Q: What stands out on the surface this binder faces?

A: A phenylalanine on a helix, with an arginine on one side and a glutamate on the other: a greasy aromatic patch framed by charge. The target is a DUF6894 domain-containing protein from Methylobacteriaceae, and the binder is a nanobody. The structures and the binding outcomes discussed here are all computed from modelled complexes; none is a laboratory measurement.

Q: Here are the two chains, each numbered sequentially from its first residue.
Target: MPRYFFDVEDGVRTVDEVGTELEGPQAAALEAIKTMLEIGRFEAVIKNERRLNVLVRNEQGSPIYRTEMLIGAIWFIDEGHGAGSNL
Starting nanobody: QVQLQESGGGLVQAGGSLRLSCAASGRILPAYSLGWFRQAPGKEREFVAAVLVASGRTYNADSVKGRFTISRDNAKNTVSLQMNSLKPEDTAVYYCAANDYFSNEPSEYTYWGQGTQVTVSS

Co-folded model of the target and the binder:
Amino acid sequence: MPRYFFDVEDGVRTVDEVGTELEGPQAAALEAIKTMLEIGRFEAVIKNERRLNVLVRNEQGSPIYRTEMLIGAIWFIDEGHGAGSNL
Amino acid sequence: QVQLQESGGGLVQAGGSLRLSCAASGRILPAYSLGWFRQAPGKEREFVAAVLVASGRTYNADSVKGRFTISRDNAKNTVSLQMNSLKPEDTAVYYCAANDYFSNEPSEYTYWGQGTQVTVSS
């Protein structure tokens, strides 16, 4: 089976040097989405913005698929900050 | 379907080191977590460390941070736990485990090895 590599970026870049054998590029794309969502779930933090992407590379090192999530968040209350920008 | 087999357990003096290995076979998917749990006599199974397959990101229980390092071998289908500065309270049966998502809860893991005994003498 072909081997695919799943690089993760969310402010920290993690290069996959091991890879995973999968039946083809659609299986690799699905695993990239699952991986992105699982990292997002487990490493959820309270921040105004979170960006997370997964890049799939084939055995030749060529990108074949990229999936990305962007979380934007705002507070409707003052969660402990004083008078912020009054200027 | 995933099969897991631990090795490397044994008796070691306090302050010593030990390396556990887990041979994994079957379909190990990128979203899976591979990890180690342990169970001391009379206690429940507790999380030790895990690695996410695709990202290589690792997580450690607070009690072992700075002493234990989990890694996945690039050339083999093996997950290893390097255990340094061992203490008597680290004495337990250590289990390799796998799941199709990360959790630090043993009840959520689908695949388990048979366990390997680690005994740390004072």
């Amino acid at each position: 089976m072909p081997r695919y590599f799943f690089d993760v970026e969310d402010g920290v870049r993690t290069v996959d040097e091991v890879g995973t054998e999968l039946e083809g590029p659609q299986a690799a794309a699905l695993e990239a989405i699952k991986t992105m969502l699982e990292i997002g779930r487990f490493e959820a933090v309270i921040k105004n913005e979170r960006r997370l992407n997964v890049l799939v590379r084939n055995e030749q090192g060529s990108p074949i698929y990229r999936t990305e999530m962007l979380i934007g968040a705002i507070w409707f209350i003052d969660e402990g900050h004083g008078a912020g920008s009054n200027l | 379907q995933v099969q897991l087999q631990e090795s490397g357990g044994g008796l070691v003096q306090a302050g010593g080191s030990l390396r556990l290995s887990c041979a994994a076979s079957g379909r190990i998917l990128p979203a899976y977590s591979l990890g180690w749990f342990r169970q001391a006599p009379g206690k429940e199974r507790e999380f030790v460390a895990a690695v996410l397959v695709a990202s290589g990101r690792t997580y450690n229980a607070d009690s072992v941070k700075g002493r234990f390092t989990i890694s996945r071998d690039n050339a083999k289908n093996t997950v290893s736990l390097q255990m340094n500065s061992l203490k008597p309270e680290d004495t337990a049966v250590y289990y390799c485990a796998a799941n199709d998502y990360f959790s630090n809860e043993p009840s959520e893991y689908t695949y388990w090895g048979q366990g390997t005994q680690v005994t740390v003498s004072s």
Where do they meet?

A: The phenylalanine is target F42, between R41 and E43. Binder Y59, in CDR2, packs on F42 and E43 and hydrogen-bonds to E43, while R57 forms salt bridges with target D10 and E43. F102 in CDR3 also packs on F42, and its backbone bonds to R41. Further along, binder A54 rests on target F6, and CDR1 residues L29 and P30 lie against E31. This nanobody is the first template.

Q: Take the A54G mutant, a swap in CDR2. Is it expected to gain, lose or keep binding?

A: It is likely to lose binding, so the template stays. A54 offers a small methyl group to target F6. With G54 the model no longer settles on a confident interface. Glycine has no side chain to cover that aromatic ring, which may be why.

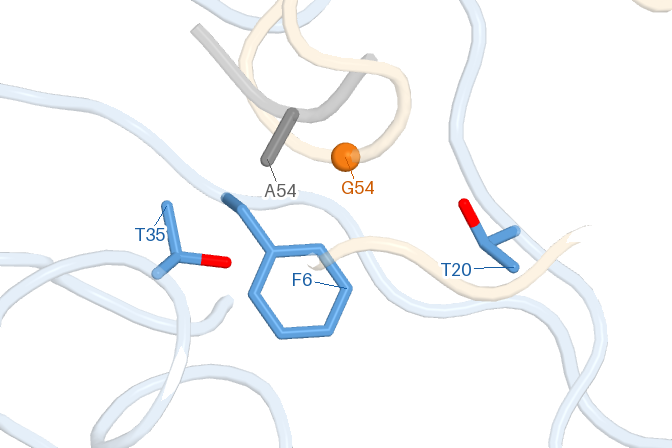
Close-up of the A54G swap, with the old side chain in gray, the new one in orange and target residues F6, T20 and T35 in blue. Each close-up shows one of several predicted models, with close polar atoms joined by dashes; the discussion ignores those that don't recur across predictions.

Q: Next, I28N in CDR1. Would this mutant bind the target less well than the template?

A: Yes, less well, by prediction, and the template is unchanged. I28 makes only a glancing contact with target T20, and the N28 version gives no reliable interface. So slight a contact doesn't really explain the drop.

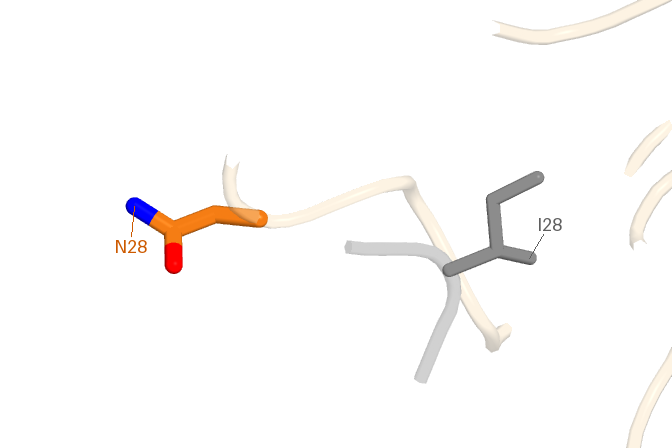
Close-up of the I28N swap, with the mutant laid onto the earlier design's pose.

Q: Now three swaps together: A31P in CDR1, A54I in CDR2 and F102V in CDR3. Compared with the template, does binding improve?

A: Yes, predicted binding improves by a wide margin, and this triple mutant becomes the template. A54 touched only F6; I54 packs on F6, T20, E31 and T35. V102 still packs on F42, adds E38, and its backbone now bonds to both E38 and R41. P31 has only marginal contact with E31 and K34. The whole pose shifts: L52 gains packing on E38 and R72 a salt bridge with D16, while P30 loses F6 and T20 and Y101 loses E38. The larger greasy side chain at 54 plausibly helps, but the three swaps can't be separated here.

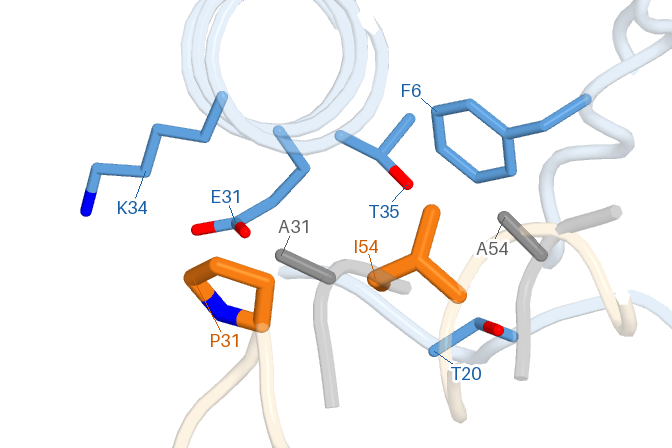
Close-up of the A54I and A31P swaps beside target residues F6, T20, E31, K34 and T35.

Q: On that template, how would you describe the impact of I28T with N104T, one swap in CDR1 and one in CDR3?

A: Positive, most likely, and the double mutant is carried forward. N104 only grazed target F42, whereas T104 packs on it, perhaps because threonine's methyl suits an aromatic ring better than asparagine's polar amide. Position 28 has no steady contact before or after. Elsewhere, S55 gains a hydrogen bond to T35 and packs on it, and N74 bonds to the backbone of G19. Which swap brings the benefit is unresolved.

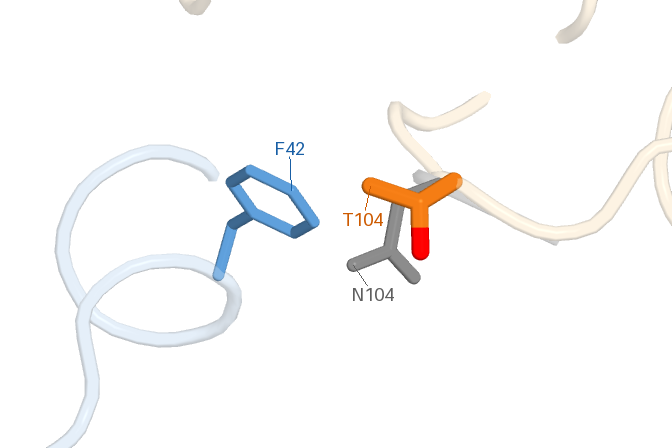
Close-up of the N104T swap beside target residue F42.

Q: I54L keeps position 54 greasy and the same size. Gain, loss or no change?

A: Loss, and a large one, in the predictions; I54 stays in the template. L54 still packs on F6, T20 and E31 but no longer on T35. Nearby, S55 loses both its hydrogen bond and its packing on T35, and R57 loses I39. A new hydrogen bond from Y32 to E31 doesn't make up for this. Since the two side chains are equally greasy, shape probably matters here.

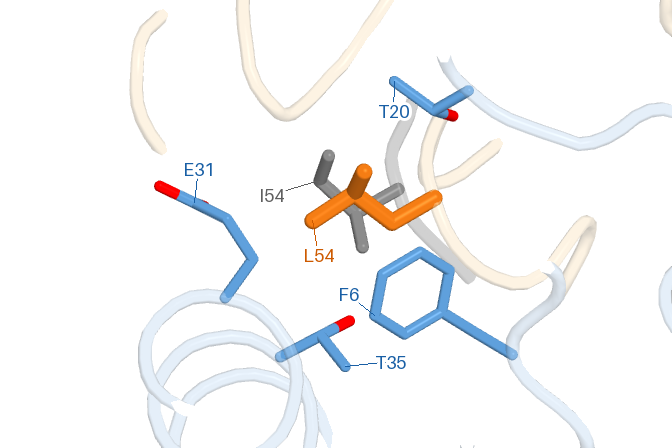
Close-up of the I54L swap beside target residues F6, T20, E31 and T35.

Q: What of I54A combined with V102F? Is this mutant expected to gain, lose or keep binding?

A: It is likely to lose binding heavily, so the template holds. I54 covers F6, T20, E31 and T35, and V102 packs on E38 and F42 while its backbone bonds to E38 and R41. With both swapped, the model finds no dependable interface. Alanine gives up much of the greasy surface at 54, a plausible part of the cause, though the effect of F102 is not isolated.

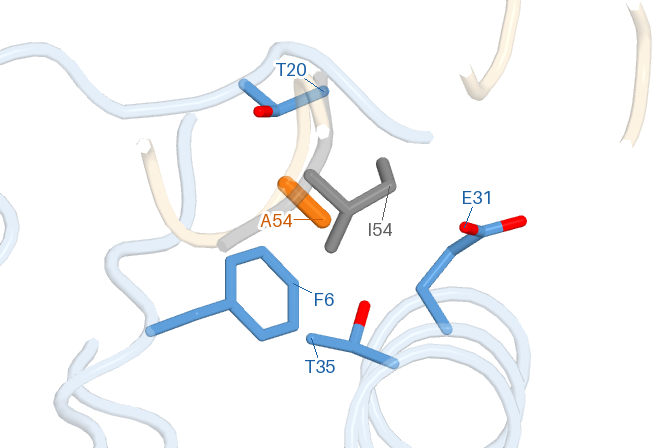
Close-up of the I54A swap beside target residues F6, T20, E31 and T35.

Q: Y59R puts a positive charge near target E43. Would it bind less well than the template?

A: Yes, far less well, by prediction, and Y59 is retained. The tyrosine packs on F42 and E43 and hydrogen-bonds to E43; R59 leaves no confident interface. Arginine could attract E43, but it lacks the tyrosine's aromatic ring and hydroxyl, and charge alone seems a poor substitute.

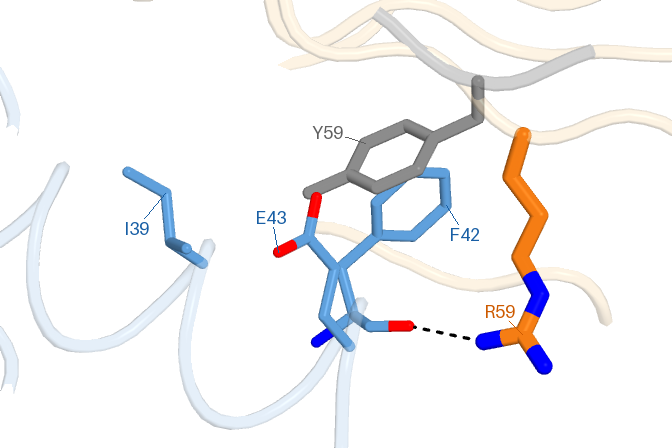
Close-up of the Y59R swap beside target residues I39, F42 and E43.

Q: Two CDR2 neighbors change next, S55D and R57N. Compared with the template, has binding improved?

A: No, predicted binding declines sharply, and the template stays put. S55 bonds to and packs on T35. R57 holds salt bridges with D10 and E43 and packs on I39, despite sitting close to the like-charged R50. The double mutant has no trustworthy interface. Asparagine carries no charge to pair with those two acids, a likely contributor, but the share due to D55 is unknown.

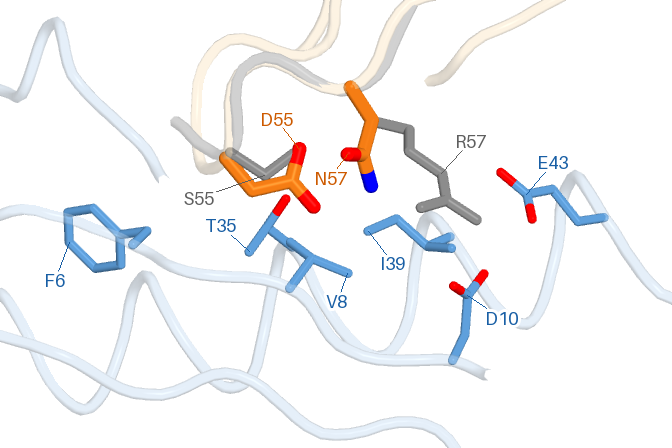
Close-up of the R57N and S55D swaps, laid onto the earlier design's pose, beside target residues F6, V8, D10, T35, I39 and E43.

Q: How would you describe the impact of Y59S?

A: Strongly negative, most likely, so the template is kept. Serine retains a hydroxyl but has no ring to lay against F42, and the model loses its confident placement. A hydroxyl on a short side chain apparently isn't enough.

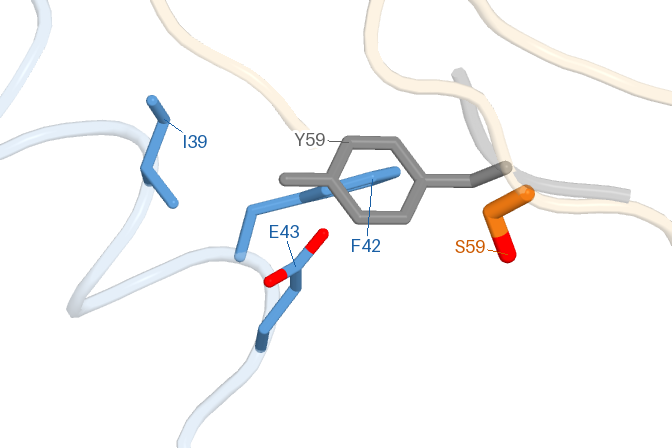
Close-up of the Y59S swap beside target residues I39, F42 and E43.

Q: Gain, loss or no change from L52M together with Y59F, both in CDR2?

A: A large loss is predicted, and neither swap is carried forward. M52 packs on T35 as well as E38, which L52 already touched. F59 still packs on F42 and E43 but loses the hydrogen bond to E43. I54 gains a backbone hydrogen bond to T20 yet no longer packs on T35, and R57 moves away from R50. The missing hydroxyl may matter, but this pair alone can't show it.

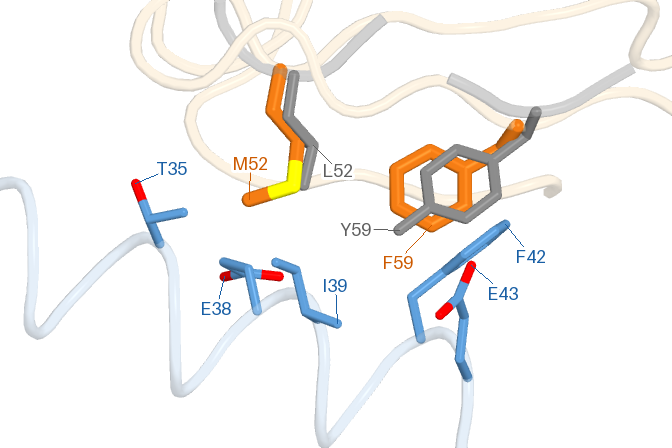
Close-up of the Y59F and L52M swaps beside target residues T35, E38, I39, F42 and E43.

Q: And L52M alone: is it expected to gain, lose or keep binding?

A: It is likely to lose binding, plainly but less drastically than the pair, so L52 remains. M52 touches more of the target than L52 did, packing on E38, I39 and F42. S33 also gains a hydrogen bond to E38, and Y101 packs there. Against that, S55 loses its bond to T35 and its packing on it. That loss may outweigh the new contacts.

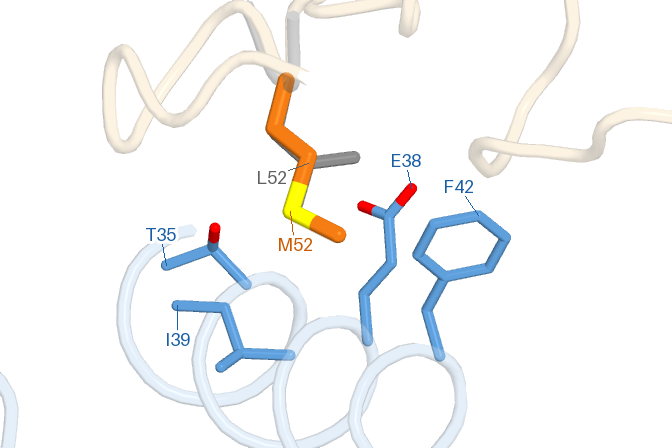
Close-up of the L52M swap beside target residues T35, E38, I39 and F42.

Q: Would a mutant with P31G and I54A bind less well than the template?

A: Yes, less well, by prediction, and the template is unchanged. A54 keeps only E31 of the four residues I54 covers, and S55 again loses T35. P30 picks up packing on T20 and L22. G31 barely meets E31, and P31 had no steady contact to lose. The smaller side chain at 54 is a reasonable suspect, though the swaps were made together.

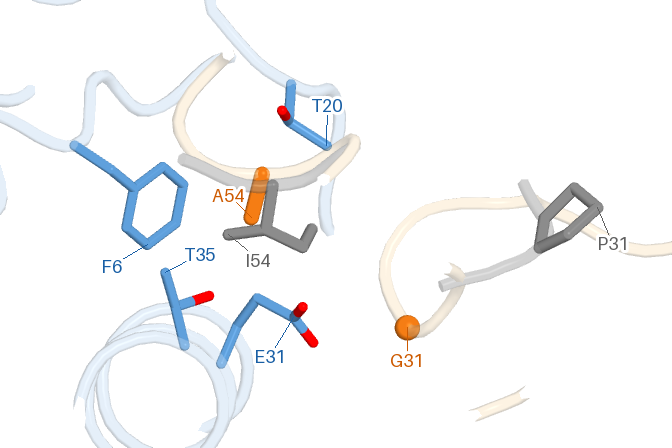
Close-up of the I54A and P31G swaps beside target residues F6, T20, E31 and T35.

Q: Y32V replaces a CDR1 tyrosine that bonds to the backbone of target K34 and T35 and packs on K34, T35 and E38. Compared with the template, does it improve binding?

A: Yes, predicted binding improves, and V32 enters the template. The contacts don't explain why: V32 only brushes E38, and the one listed gain is Y101 packing on R41. A busy side chain isn't always a helpful one.

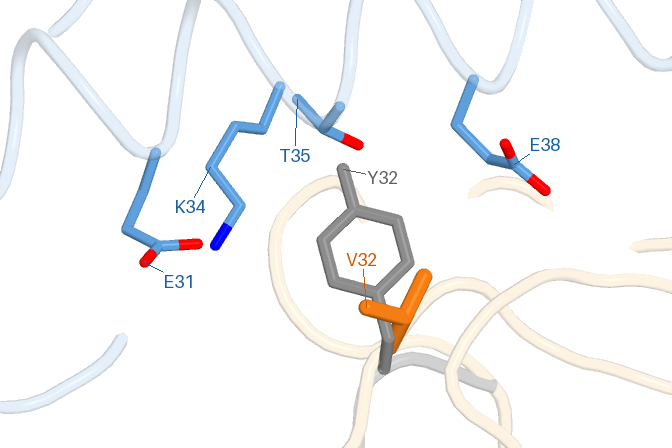
Close-up of the Y32V swap beside target residues E31, K34, T35 and E38.

Q: On this template, how would you describe the impact of Y59F by itself?

A: Strongly negative, most likely, so Y59 stays. This swap removes just the hydroxyl. F59 still packs on F42 and E43, and R57 is no longer crowded by R50, yet the hydrogen bond to E43 is gone. That lost polar contact is the likeliest reason.

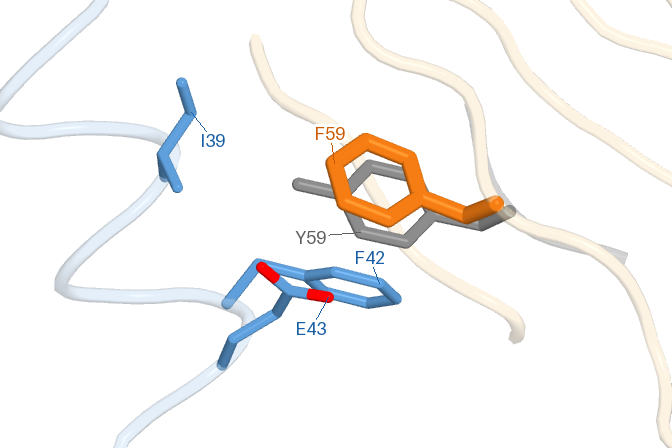
Close-up of the Y59F swap beside target residues I39, F42 and E43.

Q: Gain, loss or no change from T28I, I54A and V102F together?

A: A large loss, by prediction, and the template survives intact. A54 keeps F6 but loses T20, E31 and T35. F102 keeps its backbone bonds to E38 and R41 and its packing on F42, but not its packing on E38. I28 just reaches M1. P30 gains T20, while L52 loses E38 and S55 its packing on T35. Reduced greasy cover at 54 fits the result, without proving which swap is to blame.

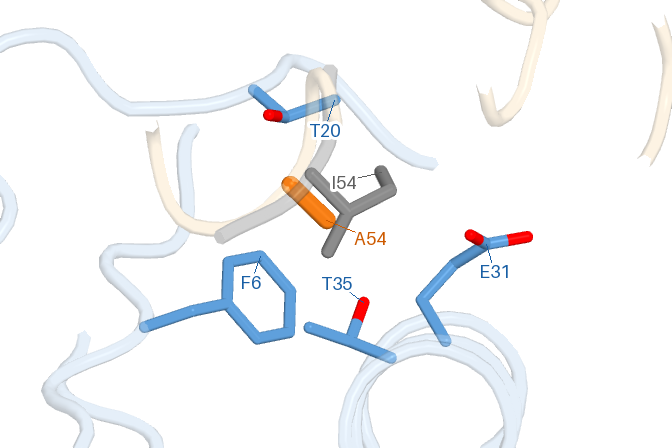
Close-up of the I54A swap beside target residues F6, T20, E31 and T35.

Q: Last, Y59A. Is it expected to gain, lose or keep binding?

A: It is likely to lose binding heavily, leaving the template as it was. Alanine has neither the ring for F42 nor the hydroxyl for E43, and no confident interface remains.

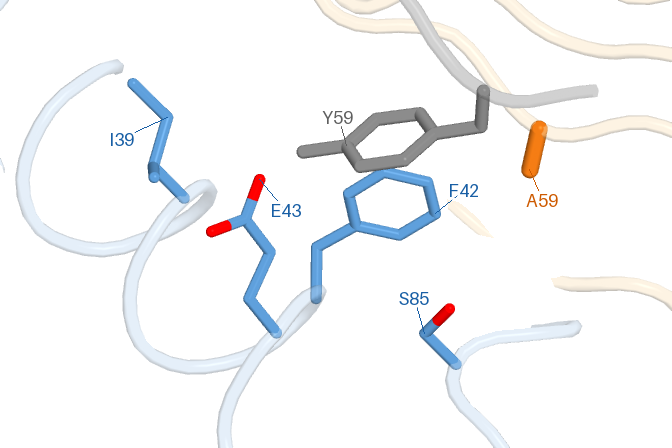
Close-up of the Y59A swap beside target residues I39, F42, E43 and S85.

Q: Which design finishes best?

A: The template that gained V32. It is predicted to bind far better than the starting nanobody, and differs from it by T28, P31, V32, I54, V102 and T104.
Final nanobody: QVQLQESGGGLVQAGGSLRLSCAASGRTLPPVSLGWFRQAPGKEREFVAAVLVISGRTYNADSVKGRFTISRDNAKNTVSLQMNSLKPEDTAVYYCAANDYVSTEPSEYTYWGQGTQVTVSS

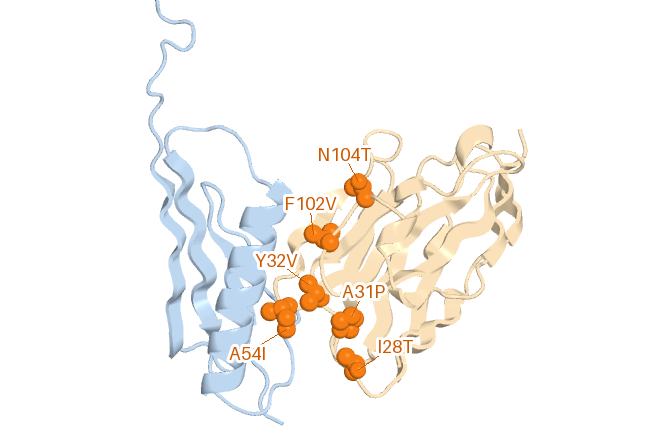
The whole final complex, with the target in pale blue, the binder in pale orange and the side chains that differ from the start as orange spheres.

Q: So what does this target want from a binder?

A: The predictions favor a CDR2 that does most of the work. Position 59 wants tyrosine, with its ring on F42 and its hydroxyl bonded to E43; phenylalanine, serine, arginine and alanine all fall far behind. Position 54 favors isoleucine, nestled among F6, T20, E31 and T35. Leucine is much worse there, and alanine does poorly in every combination tried. Leucine beats methionine at 52.

Keep the small polar S55 near T35 and the positive R57 near D10 and E43, though those two were only swapped together. In CDR3, V102 looks favorable beside E38 and F42, and T104 beside F42, but neither was isolated. In the framework, R72 pairs with D16 and N74 bonds to T20 and the backbone of G19; neither was varied.

In CDR1, valine is favored over tyrosine at 32, asparagine at 28 looks unwelcome, and the value of P31 is unsettled. Above all, avoid trimming position 54 or stripping either the ring or the hydroxyl from position 59, and don't judge a swap by how many contacts it adds.